Client: My target is a DUF3455 domain-containing protein from Cyanobacteriota: MQPSLSFALALVGLGLLNLSAHATPDLQIPKNLQAPSDQQLLFKLAAQGSQIYECKATNNPTQFEWVLKAPDAVLLDDRGQRSGKHYGGPTWEANDGSKIAGHLQEKTPAPDQNDIPWLLLQVKSHQGTGKFSPVNWIQRVQTQGGKAPDKGCDRAHEKAEVRVSYTANYHFYGASPLQNSLSEY

My starting nanobody, numbered sequentially along its chain, is: QVQLQESGGGLVQPGGSLRLSCAASGRTDNILSASWFRQAPGKEREFVAVASVPLGRTFYADSVQGRFTVSRDDAKNTVYLQMNSLKPEDTAVYYCAIDLRYNPYTADRYWGQGTQVTVSS

Folding the sequences together gives this model.
Amino acid sequence: MQPSLSFALALVGLGLLNLSAHATPDLQIPKNLQAPSDQQLLFKLAAQGSQIYECKATNNPTQFEWVLKAPDAVLLDDRGQRSGKHYGGPTWEANDGSKIAGHLQEKTPAPDQNDIPWLLLQVKSHQGTGKFSPVNWIQRVQTQGGKAPDKGCDRAHEKAEVRVSYTANYHFYGASPLQNSLSEY
Amino acid sequence: QVQLQESGGGLVQPGGSLRLSCAASGRTDNILSASWFRQAPGKEREFVAVASVPLGRTFYADSVQGRFTVSRDDAKNTVYLQMNSLKPEDTAVYYCAIDLRYNPYTADRYWGQGTQVTVSS
Repeated sequence: MQPSLSFALALVGLGLLNLSAHATPDLQIPKNLQAPSDQQLLFKLAAQGSQIYECKATNNPTQFEWVLKAPDAVLLDDRGQRSGKHYGGPTWEANDGSKIAGHLQEKTPAPDQNDIPWLLLQVKSHQGTGKFSPVNWIQRVQTQGGKAPDKGCDRAHEKAEVRVSYTANYHFYGASPLQNSLSEY
Repeated sequence: QVQLQESGGGLVQPGGSLRLSCAASGRTDNILSASWFRQAPGKEREFVAVASVPLGRTFYADSVQGRFTVSRDDAKNTVYLQMNSLKPEDTAVYYCAIDLRYNPYTADRYWGQGTQVTVSS
């Protein structure tokens, strides 16, 4: 019997930390995940953190499933600096305190079906004034990890929580920024 | 509780057509989407098509784009997959899935039992 889960898995394989430096092919976003045509990309933030699952009974009381409870992630800008956090709601909160909450509108499997799906969410509420104030739509793309475990959820583990690491890129859309209509003369 | 039952599978010659149906019963409020997946022997289950409810969009895997059409009849709680110009590589067990949006961030997925489609000369 192997006793030790004392070792945290400190290192993911050597590919995860350094691959972002290579030129990437153009990202193709599935058509059903595109923001409405009157919305423009405002900015992107990377997420690094966990999907938190809870073990719950299904409608069949002898069957149990891991059910997504909430994300718990930091949001990073393109320089890798912390720009906010992402947590239950789902809520995205910037360092300036502005917050948005989303509501799922579209879902498509990731290219690697072992990764959590790509999403489109509509912003349903704004709180505070700041970075997130103009945001109306949120895409989650280029996901890695985050899927619920295949095992470990049964009656003996009801209400247990598990954290599953994930990364993703979030794209934030809003109405076109103010354009100077160049002066009509 | 949601139950899904696929029908309409069978044997068809290359170039032929089939229409799959997936009838949903039970609690079907808060549908996010209805989807079709397929699994050929020895392969992983793969996405085929989805019809979403909130925005009324459809999306297809590249391998079936232009040949397959997904549609829904809300009155009958039924989703359809019209498959035209069938090829031997379309041979698979086809599964219906419905996503119910009780969680604003994700949805619970429910699967049908599958229906066999075989395309051979």

Where does it sit?

Consultant: Mainly on the target's strand from H103 to T108, with CDR2 also reaching N32 and CDR3 reaching L68 and P90. The structures and binding outcomes here are all predictions, with no affinity measurements behind them. Each mutant is built on and compared with the reference, the best design so far.

Client: What do R57H in CDR2 and R101M in CDR3 do together?

Consultant: Computed binding goes down sharply. Binder R57 hydrogen-bonds to the target backbone at N32 and Q34, and R101 to the backbone at L104. The mutant has no reliable placement. Histidine is shorter and methionine cannot donate those bonds, but either could be responsible.

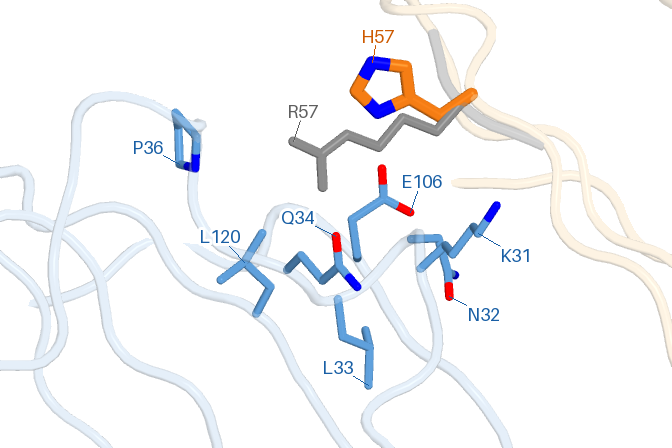
R57H overlaid on the reference pose near target N32, Q34 and E106, with the old side chain gray, the new one orange and target residues blue. Dashes in these pictures mark polar contacts in a single prediction; the discussion ignores those that don't recur across predictions.

Client: And D108Y, in CDR3?

Consultant: It is expected to enhance affinity, and becomes the reference. The aspartate makes no lasting contact, whereas tyrosine packs against and hydrogen-bonds to target E65, plausibly a better neighbour for an uncharged donor than for another acid. Binder Y102 and Y110 also gain hydrogen bonds, to target K56 and N59.

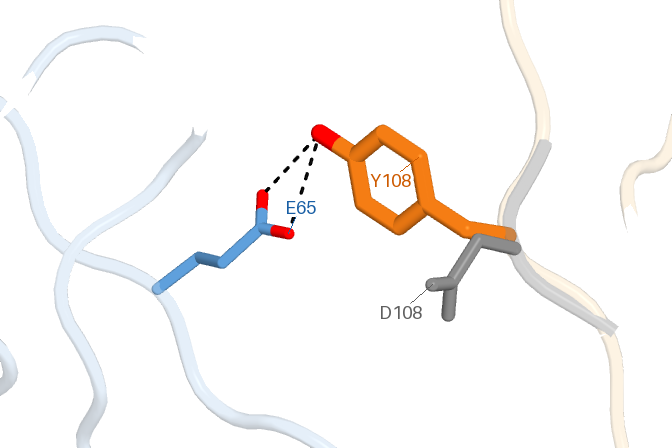
D108Y beside target E65.

Client: How about L32Q, in CDR1?

Consultant: That is expected to reduce affinity greatly. The leucine rests against target L104 and Q105, and with glutamine no dependable pose emerges. A polar amide probably suits that packing poorly.

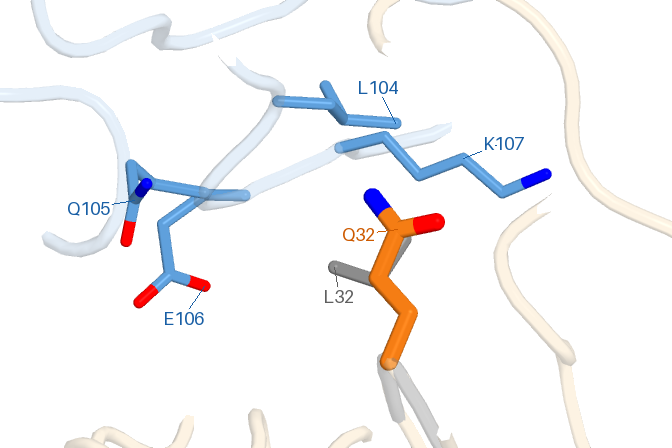
L32Q overlaid on the reference pose near target L104 and Q105.

Client: What about Y102P, P104T and Y105H, all in CDR3?

Consultant: Computed binding goes far down. In the reference, binder Y102 contacts target K56 and V67, P104 lies on H103 and bonds backbone to backbone with L104, and Y105 covers L68, P71 and P90. The mutant cannot be placed with confidence. Moving a proline and shrinking two aromatics may reshape the loop, though their effects are inseparable here.

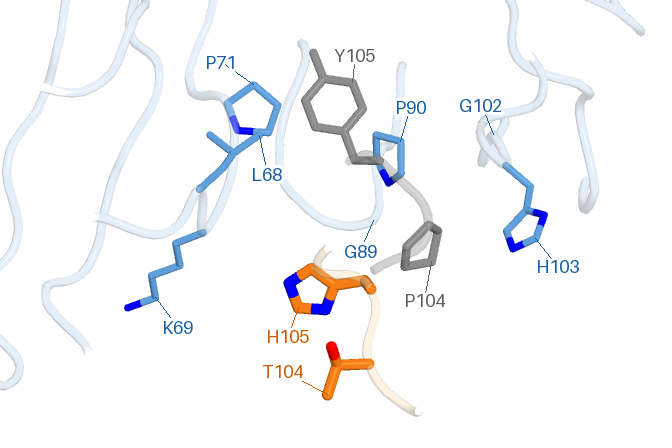
Y105H and P104T overlaid on the reference pose near target L68, P71, P90 and H103.

Client: And Y102V alone?

Consultant: It is expected to reduce affinity heavily, leaving the pose uncertain. Valine lacks the hydroxyl for target K56 and offers V67 less surface. Like proline, it may be too small for this position.

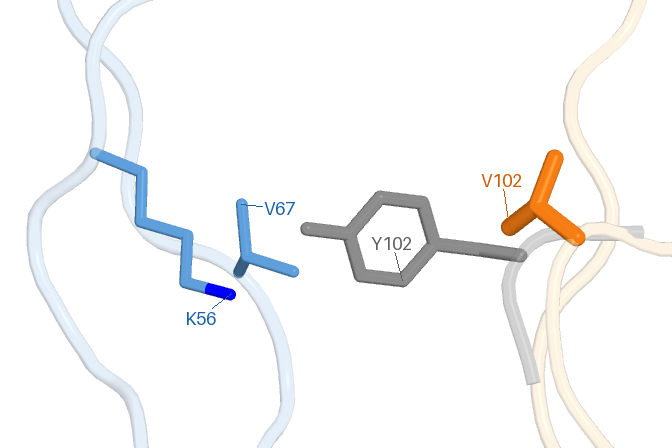
Y102V near target K56 and V67.

Client: What does P104I do?

Consultant: Computed binding goes down steeply, with no trustworthy complex to inspect. Proline's ring restricts the backbone, perhaps presenting it for the hydrogen bond to target L104. Neither isoleucine nor threonine supplies that restraint.

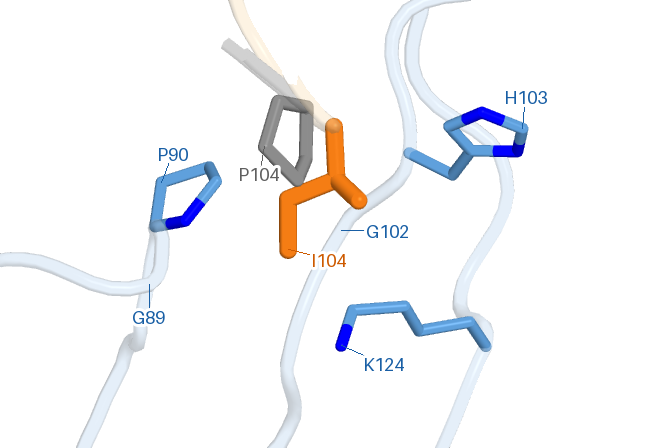
P104I near target P90 and H103.

Client: Back in CDR1, what about L32I?

Consultant: A large drop in affinity is expected, and the placement is again unresolved. Isoleucine is as hydrophobic as leucine but branches nearer the backbone. Taken with glutamine, this suggests that packing on target L104 and Q105 depends on leucine's shape.

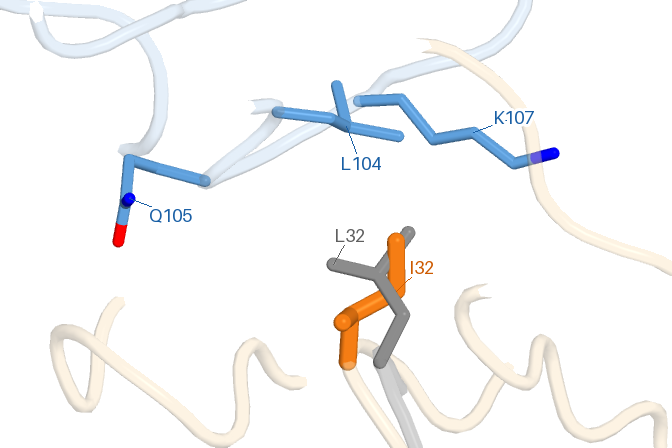
L32I near target L104 and Q105.

Client: And L32P with R57K and F59W in CDR2?

Consultant: Together they are expected to reduce affinity severely, and yield no convincing pose. Besides replacing the leucine, they remove the arginine's branched hydrogen-bonding tip and enlarge the ring lying on target P30, N32 and T108. Any of these could contribute.

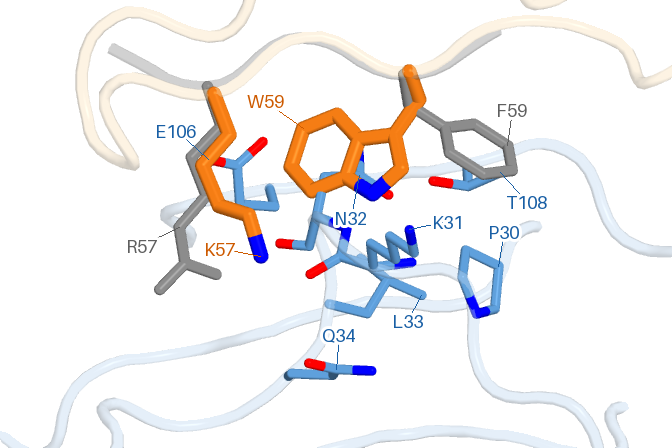
R57K and F59W overlaid on the reference pose near target P30, N32, Q34 and T108.

Client: How do P54R in CDR2 and T106G in CDR3 fare?

Consultant: Computed binding goes up, so both enter the reference. Where proline only packs on target Q105, arginine also hydrogen-bonds to Q105 and Q122, despite the nearby positive K124. Glycine gives up threonine's contact with target L68, while binder Y102 trades its K56 bond for one to the L68 backbone. Added bonds and loop flexibility may both help.

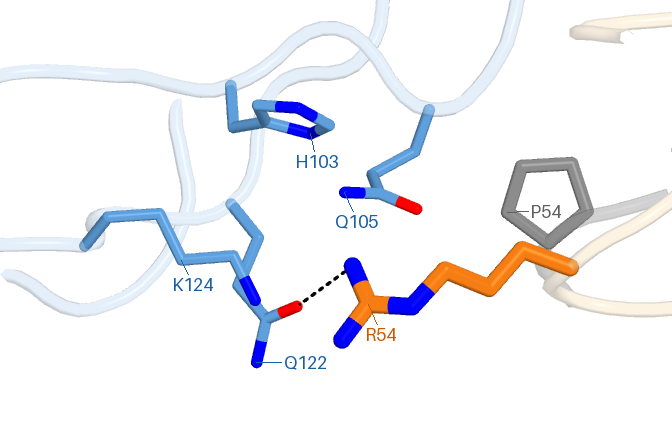
P54R near target Q105, Q122 and K124.

Client: What about L100D, R101P and N103Y in CDR3?

Consultant: The trio is expected to enhance affinity and is carried forward. Binder N103 only grazes target L68, but tyrosine spreads over L68, K69 and A70. D100 brushes V67 where leucine has no steady partner, and P101 forfeits arginine's contacts with H103 and L104. The pose shifts, and binder R54 now bonds to target H103 instead of Q105 and Q122. No single mutation can claim the gain.

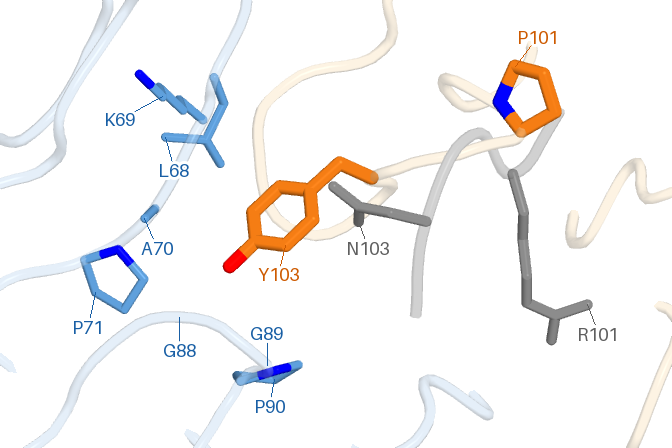
N103Y and R101P near target L68, K69 and A70.

Client: And S52A with R57K, in CDR2?

Consultant: Computed binding goes down a long way. Alanine still touches target E106 but loses serine's hydrogen bond, and lysine keeps none of arginine's steady contacts with N32, Q34 and E106. The nanobody shifts, losing framework F47's packing on target P109. Positive charge alone seems insufficient at 57, though S52A may share the blame.

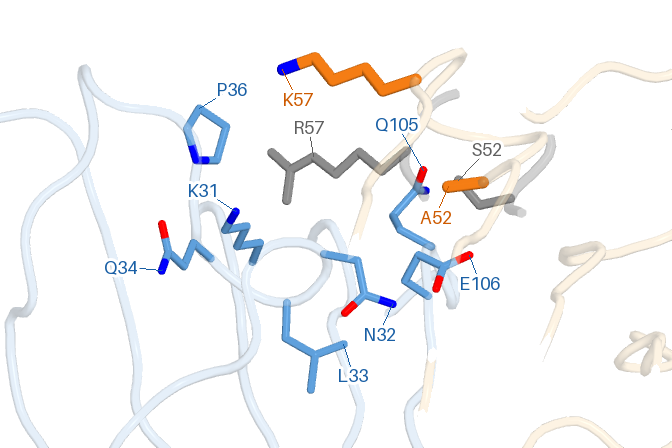
R57K and S52A near target N32, Q34 and E106.

Client: What happens with R54K, D100L and Y103H?

Consultant: They are expected to reduce affinity markedly, with no credible pose. Binder R54 bonds to target H103 and the L104 backbone, which lysine may struggle to do at once. Histidine also offers L68 through A70 a smaller ring, and the light V67 contact of D100 is altered, so the cause stays open.

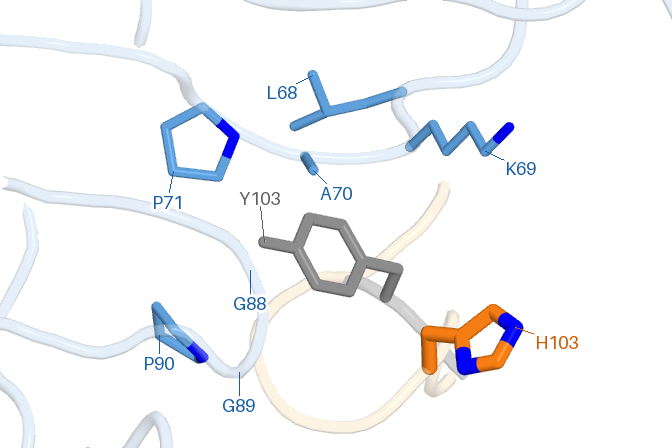
Y103H overlaid on the reference pose near target L68, K69 and A70.

Client: And Y103L by itself?

Consultant: Computed binding goes down. Leucine only skims target L68 and K69, missing A70, and binder R109 loses its packing on V67. Hydrophobicity without the ring's breadth appears inadequate.

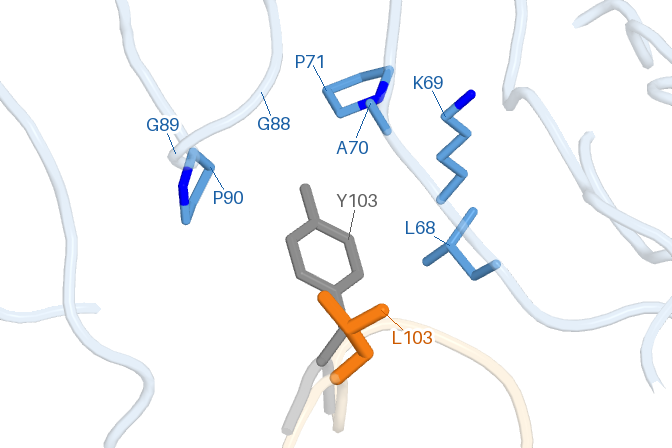
Y103L near target L68, K69 and A70.

Client: What about A107D, in CDR3?

Consultant: This is expected to enhance affinity, making it the reference. Alanine scarcely reaches target K107 and P117, while aspartate forms a salt bridge with K147, the likely source of the gain. Framework E44 also picks up a hydrogen bond to target Q113, and binder Y108 packs on P109.

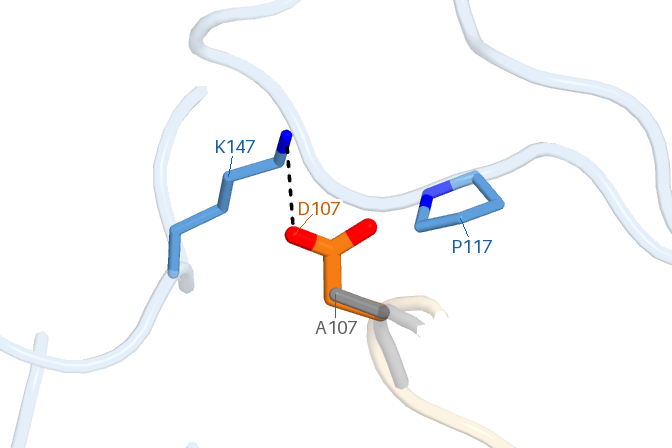
A107D near target P117 and K147.

Client: And Y103N?

Consultant: Computed binding is essentially unchanged, so the reference keeps tyrosine. Asparagine covers less surface but packs on target L68 and hydrogen-bonds to the backbone of L68 and K69. Those bonds, which leucine's side chain cannot make, seem to compensate for the ring.

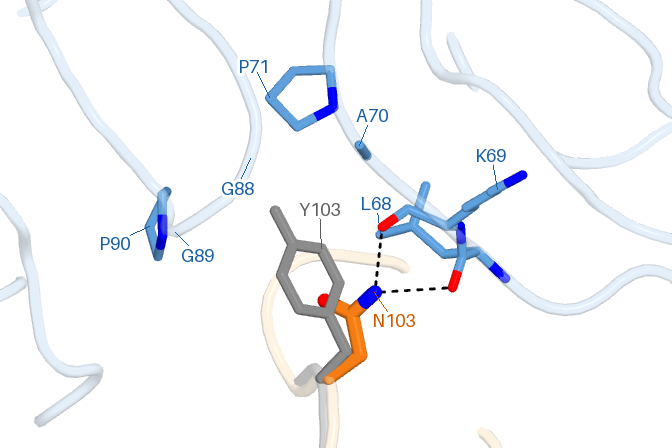
Y103N near target L68, K69 and A70.

Client: How about R57M and F59N with R109Y in CDR3?

Consultant: They are expected to reduce affinity drastically, and the binding position is left in doubt. They remove the donors for the target's N32 and Q34 backbone, the ring on P30 and T108, and binder R109's salt bridge with target E65. These losses cannot be weighed separately.

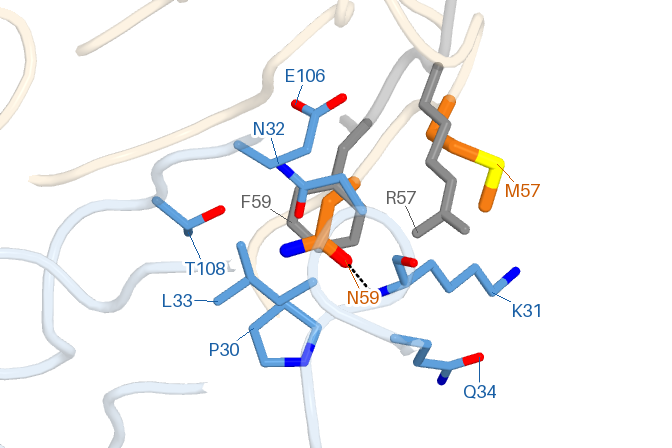
R57M and F59N near target P30, N32, Q34 and T108.

Client: Which design is best overall?

Consultant: The one carrying P54R, L100D, R101P, N103Y, T106G, A107D and D108Y, with a confidently modelled interface and far better predicted binding than the start: QVQLQESGGGLVQPGGSLRLSCAASGRTDNILSASWFRQAPGKEREFVAVASVRLGRTFYADSVQGRFTVSRDDAKNTVYLQMNSLKPEDTAVYYCAIDDPYYPYGDYRYWGQGTQVTVSS

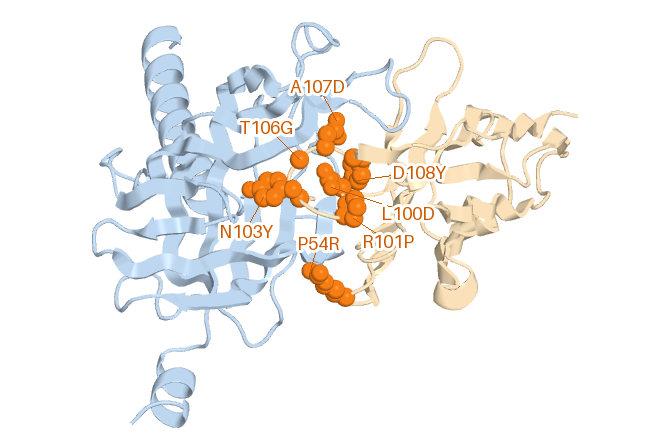
The final complex, with the target pale blue, the binder pale orange and side chains that differ from the start as orange spheres.

Client: So what does this target want from a binder?

Consultant: The predictions favor a close fit along its central strand: binder L32 and P104 against target L104, R54 bonding to H103, S52 to E106, and D99 pairing with K107. Around it, they favor acidic D107 facing target K147, basic R109 facing E65, and aromatic F59, Y105 and Y108 over target P30, P90 and P109 respectively. Binder position 103 accepts a broad ring or an amide that bonds to backbone.

They argue against replacing L32 or P104 even with similar-sized residues, shrinking Y102, or placing leucine at 103. They also favor keeping R57 for the target's N32 and Q34 backbone: every mutant lacking it fares much worse, although each carries other mutations too.